# A two-helix minibinder on the surface of RuvC

The surface we are looking at is mostly helical, with hydrophobic patches, some positive charges and loops that expose their backbone. It belongs to the crossover junction endodeoxyribonuclease RuvC from Desulfarculaceae.

The target sequence is: MLGLDPGSHHTGYAVVEPGSRPNDFRLLAAGTIHAPAKKPLNTRLLAIFEKLTQIIGRTSPVEMAVEGIFTYKNARTALILGHARGVALLASSLSGLEVFEYTPTSVKKALVGNGRATKEQVRAMTIQILGKPLDLGLDATDALALAITHLNTRKINAMLERCK

Our starting binder has 70 residues: DKREKLRKIALEYSKLYRAYQDEMQRLNKRAQKNPSNAPEILQLQYRAQNAFNVQLDEIVERYEEVEEEE

Here is the predicted structure of the unmutated complex.
């Protein structure tokens, strides 16, 4: 399971393997992909694509959880995040990953029971669920939160969809 | 009748989720009133979150069992 948090200069990632019980996870990889801020857009996107392809090849995930698009503060930010997210979706599709989208509100609801929770509350719960005092950095921790949210909610979401 | 059983199980999820939200909000208010208790409250919130996910698994299992009935 690959969690991905695309950002304007940093893309957080985390790859986890689920255990037999809820909240039982093994962290296989985590970190931050740095887009070279002073390079042309195409060079930055290529760097993201190449690193993601390498991570996918090394860890062999079958699913990807990514932060869904929501209203951005300005058009420039929306374009940059859309490009990074688009490259991530392409890398995932070429590698045969099934992709799932989660809003920040849905992550907060799943992990801390409150859609208005702070990012700090989500991060603290994420580290607690992992059960190891790892210094992953903020971007990787946010990506891990997406992965955990997906693994905890995928079955119930599938059930609710069949109830329609 | 099978459809009614499945609908009732989906309603159990809604009630479970609401109870989980209420408990997490209550614990958050306690941490805000006394910030020195924040580490202890995080442990209580983790236990509540973990219990919620265990109960979710049980709900999904029952739903799947009813769905497969002949």
């Amino acid at each position: 399971m690959l969690g991905l948090d695309p950002g304007s200069h940093h893309t957080g990632y985390a790859v986890v393997e689920p255990g037999s019980r809820p909240n039982d996870f093994r962290l296989l990889a985590a970190g931050t992909i740095h887009a070279p801020a002073k390079k042309p857009l195409n060079t930055r996107l290529l760097a993201i694509f190449e690193k993601l392809t390498q991570i996918i090849g090394r860890t062999s995930p079958v699913e990807m959880a990514v932060e869904g698009i929501f209203t951005y503060k300005n058009a420039r930010t929306a374009l940059i995040l859309g490009h990074a997210r688009g490259v991530a979706l392409l890398a995932s599709s070429l590698s045969g990953l099934e992709v799932f989208e989660y809003t920040p509100t849905s992550v907060k609801k799943a992990l801390v029971g409150n859609g208005r929770a702070t990012k700090e509350q989500v991060r603290a719960m994420t580290i607690q669920i992992l059960g190891k005092p790892l210094d992953l950095g903020l971007d990787a921790t946010d990506a891990l939160a997406l992965a955990i949210t997906h693994l905890n909610t995928r079955k119930i979401n599938a059930m609710l969809e069949r109830c329609k | 009748d099978k459809r009614e059983k499945l609908r009732k199980i989906a309603l159990e999820y809604s009630k479970l989720y609401r109870a989980y939200q209420d408990e997490m909000q209550r614990l958050n208010k306690r941490a805000q009133k006394n910030p020195s208790n924040a580490p202890e409250i995080l442990q209580l919130q983790y236990r509540a979150q973990n219990a919620f996910n265990v109960q979710l698994d049980e709900i999904v299992e029952r739903y799947e069992e009813v769905e497969e009935e002949e």

Its first helix reaches the target's Lys109 to Gly113, Gln121, Ile156 and Leu160. Its second runs from the target's Met125, past Pro22 and Asn23, to Arg162 and Cys163.

Every structure and outcome here comes from computer prediction, and nothing is measured at the bench. A script chooses the substitutions, always in the binder, and we compare each variant with the reference, the best design so far.

## Tyr63 to Leu

We begin with Tyr63 to Leu, and predicted affinity falls. Leucine keeps the ring's contacts with target Met159 and Cys163 and adds Arg162. Farther away, though, binder Tyr20 loses its hydrogen bonds to the target backbone at Ala110 and Leu111, suggesting that the smaller side chain shifts how the binder sits.

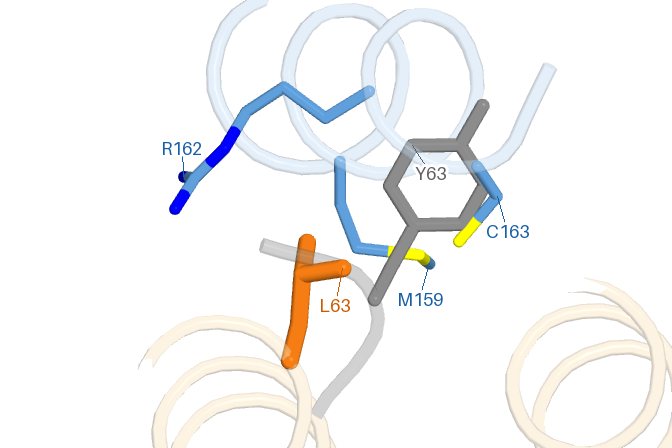
Tyr63 to Leu beside Met159, Arg162 and Cys163, with the old side chain gray, the new one orange and target residues blue. Dashes in these pictures mark polar contacts in a single prediction; only those that persist from model to model count as bonds in the text.

## Tyr20 to Arg

With Tyr20 to Arg, predicted affinity falls sharply. The tyrosine lies against target Gly113 and hydrogen bonds to the backbone there and at Ala110 and Leu111. With arginine, the binder cannot be placed reliably. Glycine leaves backbone exposed, which probably suits a flat ring better than a flexible, charged chain.

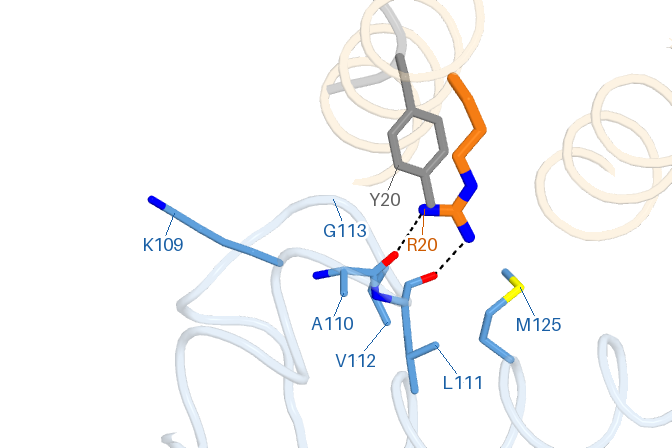
Tyr20 to Arg, with target Lys109 through Gly113 and Met125.

## Val60 to Lys

Val60 to Lys also brings a large fall in predicted affinity. Valine nestles against target Lys155 and Ile156, while the variant has no trustworthy binding position. A plausible reason is that lysine puts a positive charge against a hydrophobic side chain and beside another positive charge.

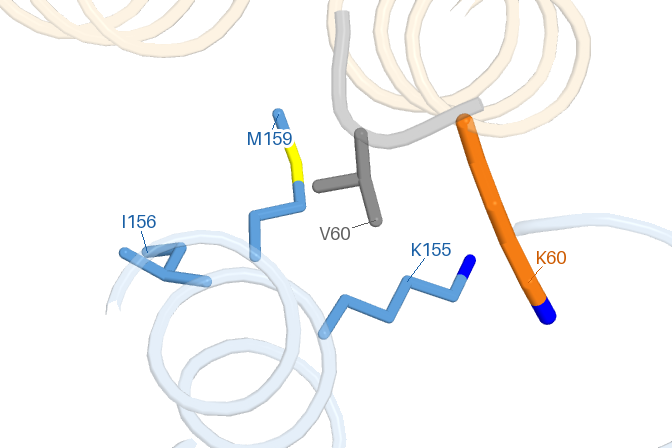
Val60 to Lys beside target Lys155, Ile156 and Met159.

## Leu6 to Ile and Val54 to Ala

Combine Leu6 to Ile with Val54 to Ala, and predicted affinity falls steeply. Leu6 only grazes target Cys163, and Val54 rests on target Pro22. The variant's placement is uncertain, so we cannot tell whether branching at position 6 or lost bulk at 54 matters more.

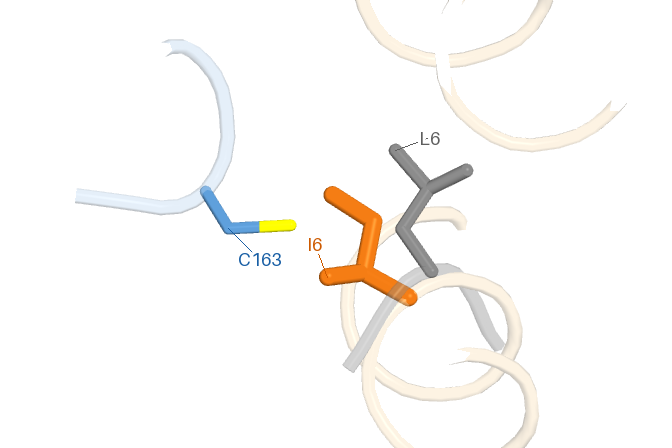
Leu6 to Ile near target Cys163, with the variant laid onto the reference's pose.

## Tyr13 to Gln, Gln43 to Tyr and Val54 to Leu

Next come Tyr13 to Gln, Gln43 to Tyr and Val54 to Leu, and predicted affinity falls a long way. The original residues respectively cover target Ile156 and Leu160, hydrogen bond to Gln128 and touch Pro22. No dependable complex emerges, and we cannot single out a cause.

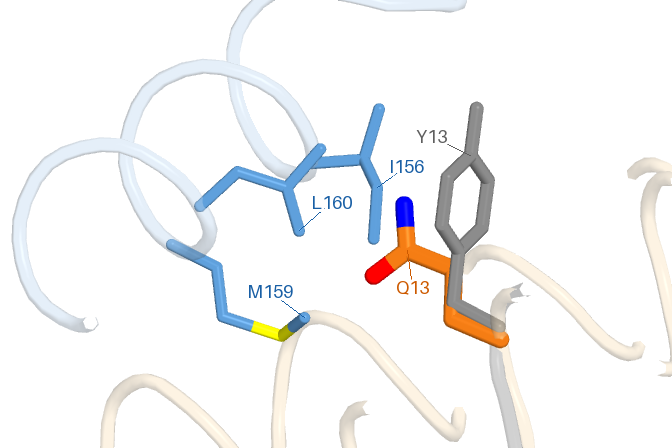
Tyr13 to Gln near target Ile156, Met159 and Leu160, with the variant laid onto the reference's pose.

## Tyr46 to Ile and Ile59 to Leu

Under Tyr46 to Ile and Ile59 to Leu, predicted affinity falls heavily. Tyr46 spans target Met125, Gln128 and Ile129, whereas Ile59 just brushes Met159. The variant finds no convincing fit. Losing the broad ring looks the likelier cause, although the pairing leaves that unproven.

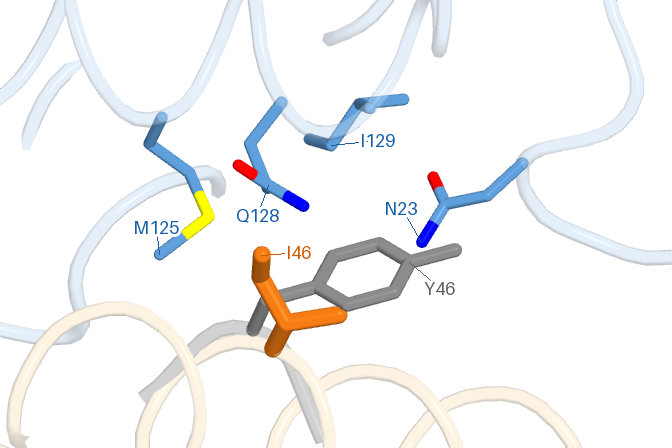
Tyr46 to Ile near target Asn23, Met125, Gln128 and Ile129, with the variant laid onto the reference's pose.

## Tyr20 to Lys and Gln25 to Ile

Pairing Tyr20 to Lys with Gln25 to Ile makes predicted affinity fall sharply. Gln25 only skims target Asn114, but Tyr20 again gives up its ring over Gly113 for a positive charge. The resulting uncertain placement echoes the arginine variant, though isoleucine may contribute.

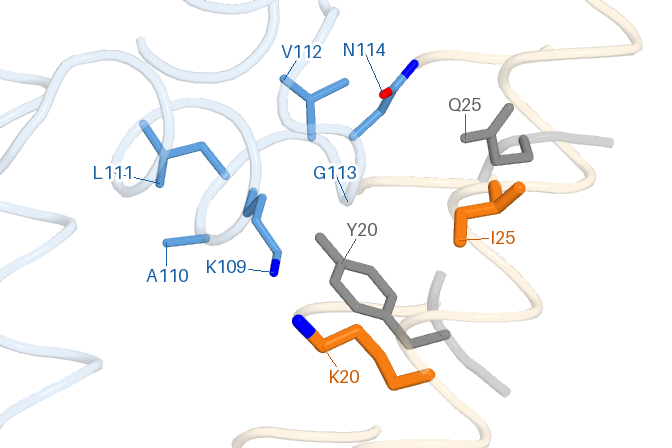
Tyr20 to Lys and Gln25 to Ile, with target Lys109 through Asn114.

## Gln45 to His

For Gln45 to His alone, the fall in predicted affinity is large. The glutamine scarcely reaches target Met125, yet with histidine the binding position is no longer well defined. The contacts do not explain this.

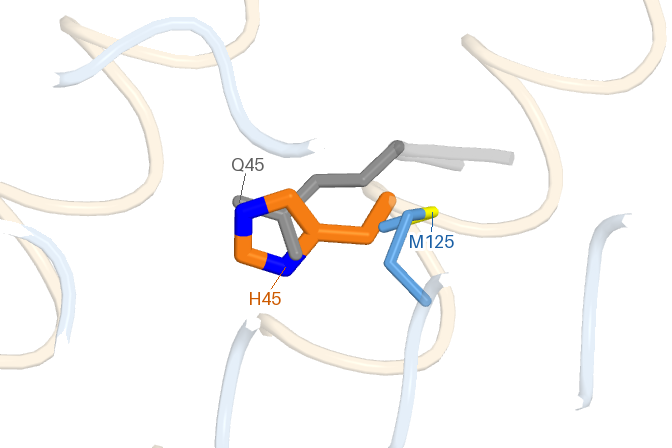
Gln45 to His beside target Met125.

## Gln25 to Trp and Leu56 to Ile

Now take Gln25 to Trp with Leu56 to Ile: predicted affinity falls far below the reference's. Gln25 sits at the fringe by target Asn114, and Leu56 leans on Ile156. No reliable arrangement remains. Tryptophan's bulk or isoleucine's lower preference for helices could be responsible.

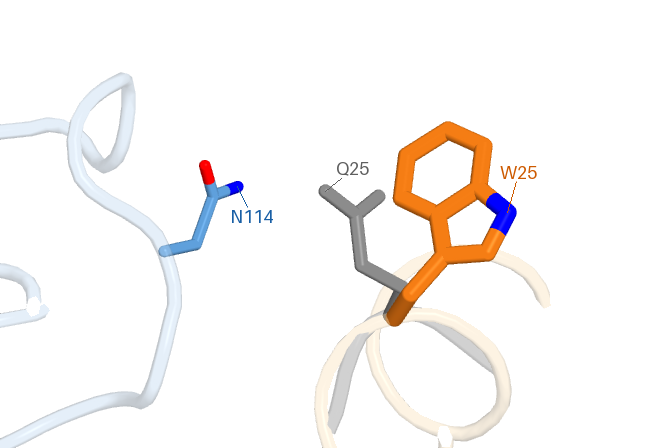
Gln25 to Trp near target Asn114, with the variant laid onto the reference's pose.

## Gln49 to Asn

With Gln49 to Asn, predicted affinity rises. Asparagine keeps the hydrogen bond to target Asn23 and adds one to the backbone of Ala110, although binder Tyr20 loses its bond to Gly113. The amide, one carbon closer to the helix, seems better placed to bridge the two target segments. This variant becomes the reference.

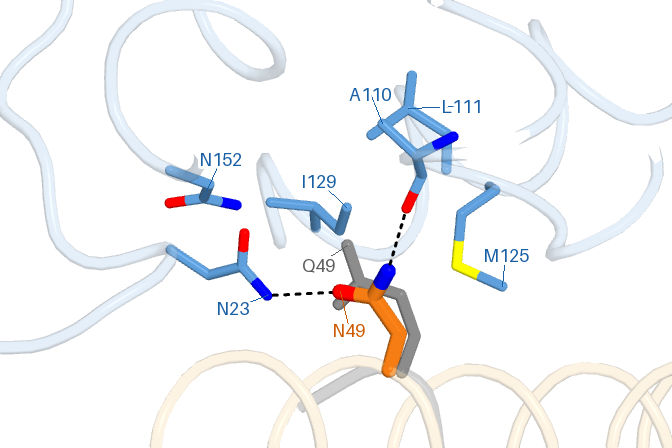
Gln49 to Asn among target Asn23, Ala110, Leu111, Met125, Ile129 and Asn152.

## Gln45 to Tyr and Asp57 to Trp

When we add Gln45 to Tyr and Asp57 to Trp, predicted affinity falls. Both old residues make only glancing contact. Tyr45 now presses on target Met125, while Trp57 meets target Arg21, Pro22 and Asn152, hydrogen bonding to the last one's backbone. However, binder Asn28 loses its bond to Gln121, and Leu42 leaves Met125. The new bulk may displace more useful contacts.

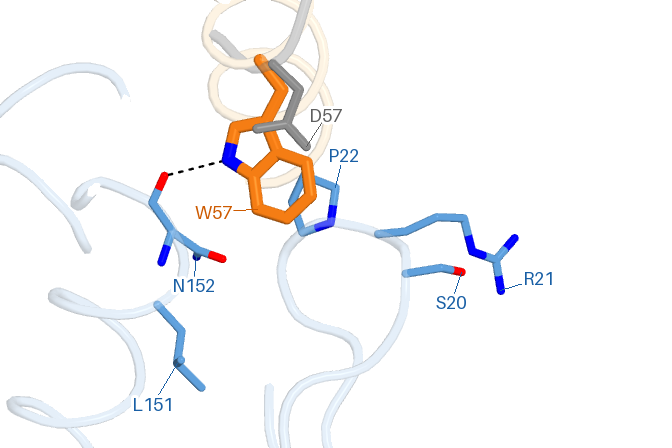
Asp57 to Trp, with target Ser20, Arg21, Pro22, Leu151 and Asn152.

## Tyr13 to Met, Gln25 to Val and Leu42 to Tyr

Tyr13 to Met, Gln25 to Val and Leu42 to Tyr together produce a steep fall in predicted affinity. In the reference, Tyr13 covers target Ile156 and Leu160, Leu42 meets Ala124, Met125 and Gln128, and Gln25 has no lasting partner. The variant cannot be positioned with confidence, and either hydrophobic patch could be involved.

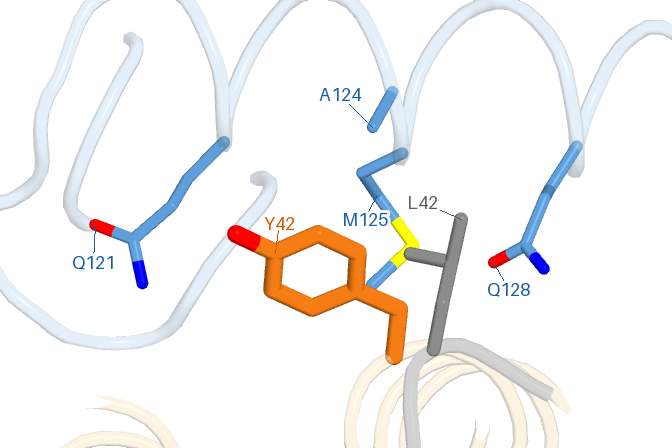
Leu42 to Tyr beside target Gln121, Ala124, Met125 and Gln128.

## Leu42 to Tyr and Asn53 to Met

With Leu42 to Tyr and Asn53 to Met, predicted affinity again falls sharply. Tyr42 keeps only target Ala124, giving up Met125 and Gln128. Met53 retains Asn152 but loses Pro22, and binder Tyr20 loses its bond to Ala110. The interface thins in several places, so neither substitution can take sole blame.

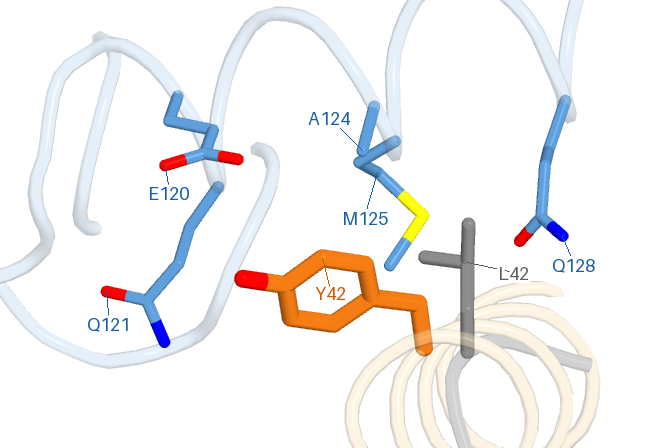
Leu42 to Tyr, with target Glu120, Gln121, Ala124, Met125 and Gln128.

## Tyr17 to Arg and Asn28 to Ser

Tyr17 to Arg comes with Asn28 to Ser, and predicted affinity rises. Ser28 preserves the hydrogen bond to target Gln121. Arg17 replaces a ring resting on target Lys109 with a like charge, which hardly explains a gain. But binder Gln21 and Gln25 now reach Gly113 and Asn114, so the first helix may settle closer to that loop. We carry both substitutions forward.

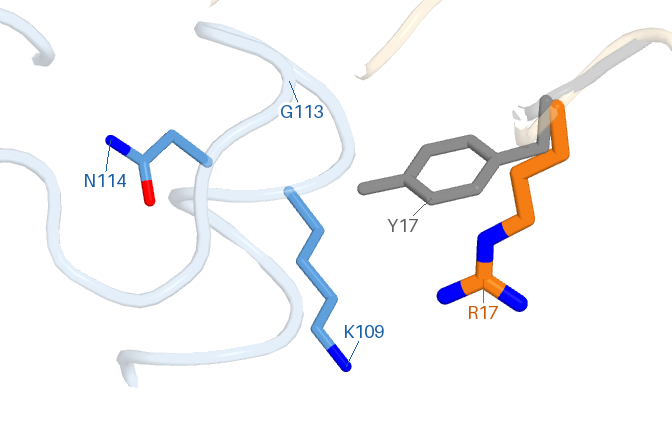
Tyr17 to Arg near target Lys109, Gly113 and Asn114.

## Ala10 to Phe, Tyr13 to Asp and Glu67 to Arg

After Ala10 to Phe, Tyr13 to Asp and Glu67 to Arg, predicted affinity is about unchanged. Phe10 covers target Met159, Leu160 and Cys163, which alanine hardly reaches. Asp13 keeps Ile156 but loses Leu160, and Arg67 turns a salt bridge with target Arg162 into a meeting of like charges. The new ring may offset those losses. The reference stays.

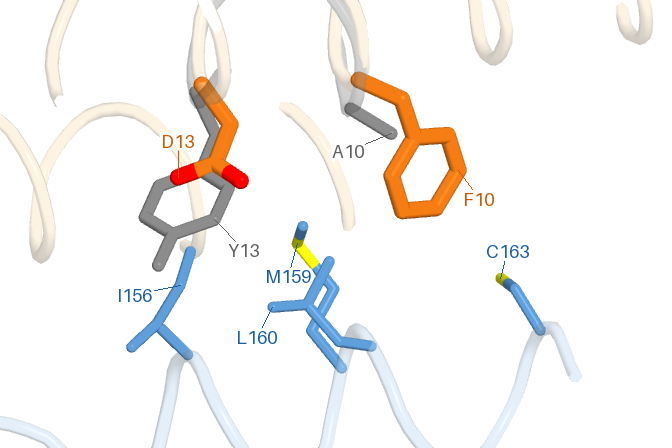
Ala10 to Phe and Tyr13 to Asp, with target Ile156, Met159, Leu160 and Cys163.

## Ser14 to Arg, Gln21 to Tyr and Asn53 to Tyr

With Ser14 to Arg, Gln21 to Tyr and Asn53 to Tyr, predicted affinity rises. Position 14 has no steady partner before or after. Tyr21 adds target Lys109 to the existing Gly113 contact. Tyr53 keeps Asn152, adds Asn23 and hydrogen bonds to Ala110's backbone, while binder Asn49 gains a bond to Leu111's backbone. Rings that offer both surface and a hydroxyl plausibly suit this region, though the credit is shared. All three enter the reference.

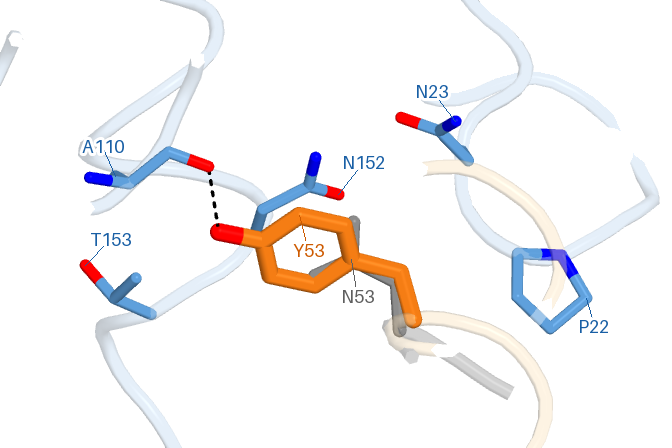
Asn53 to Tyr among target Pro22, Asn23, Ala110, Asn152 and Thr153.

## Arg7 to His, Tyr13 to Phe and Leu42 to Tyr

Introduce Arg7 to His, Tyr13 to Phe and Leu42 to Tyr, and predicted affinity falls greatly. Position 7 stays clear of the target. Phe13 trades target Ile156 for Met159, and Tyr42 trades Met125 for Gln121. Binder Tyr20 loses its hold on Ala110 and Gly113, and Tyr21 leaves Lys109, suggesting that the first helix slips.

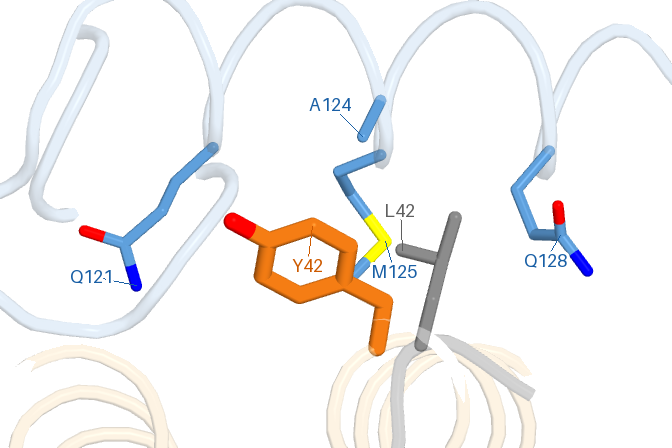
Leu42 to Tyr among target Gln121, Ala124, Met125 and Gln128.

## Arg7 to His, Tyr20 to Phe and Leu42 to Tyr

With Arg7 to His, Tyr20 to Phe and Leu42 to Tyr, predicted affinity holds roughly steady. His7 still has no partner, and Tyr42 leaves target Ala124 and Met125, merely grazing Gln128. Phe20 loses the bond to Ala110 but stays on Gly113, so the ring apparently matters more than its hydroxyl here. Tyrosine at 42 can evidently be tolerated, and cannot by itself explain the earlier falls. We keep the reference.

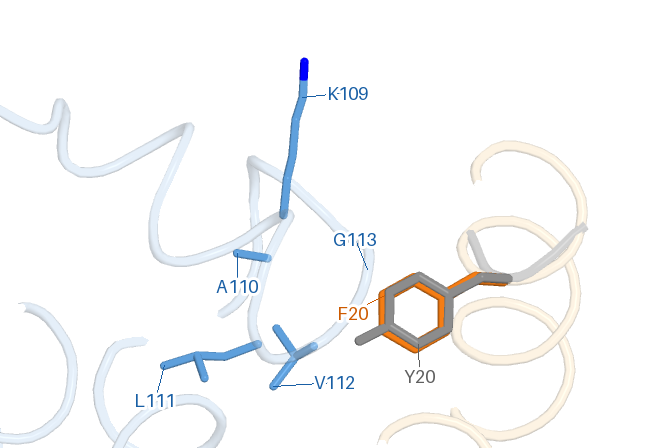
Tyr20 to Phe beside target Lys109 through Gly113.

## What this surface asks of a binder

The best design carries Ser14 to Arg, Tyr17 to Arg, Gln21 to Tyr, Asn28 to Ser, Gln49 to Asn and Asn53 to Tyr. Its interface is modelled confidently, and its predicted affinity is far above the starting design's.

Its sequence is: DKREKLRKIALEYRKLRRAYYDEMQRLSKRAQKNPSNAPEILQLQYRANNAFYVQLDEIVERYEEVEEEE

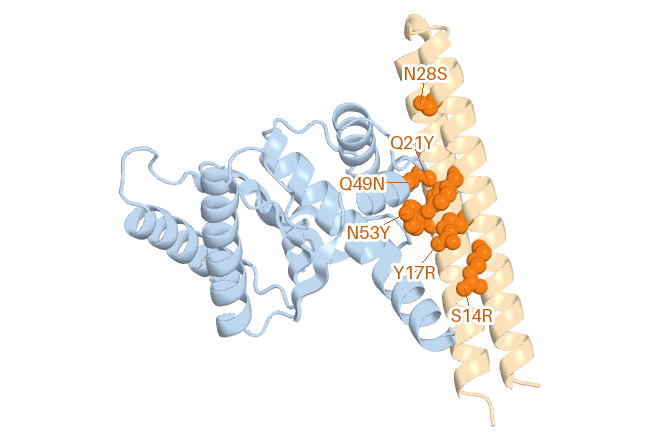
The final complex, with the target pale blue, the binder pale orange and side chains that differ from the start as orange spheres.

Over target Gly113, the predictions favor an aromatic ring at binder position 20, supported by Tyr21 and Met24. They favor a short amide at 49, alongside Asn50 and Tyr53, to link target Asn23 with the backbone of Ala110 and Leu111. A small polar residue at 28 suffices for target Gln121.

The favored design also covers two hydrophobic patches. Binder Leu42 and Tyr46 lie around target Met125, while Tyr13, Leu56, Val60 and Tyr63 cover the helix from Ile156 to Cys163, with Glu67 pairing with Arg162 at the edge. Many of these preferences rest on combined substitutions and remain tentative.

The predictions argue against positive charge at 20 or 60, histidine at 45 and trading the ring at 63 for leucine. They also counsel caution with added bulk at 42, 45 and 57, where the new rings come with the loss of existing contacts.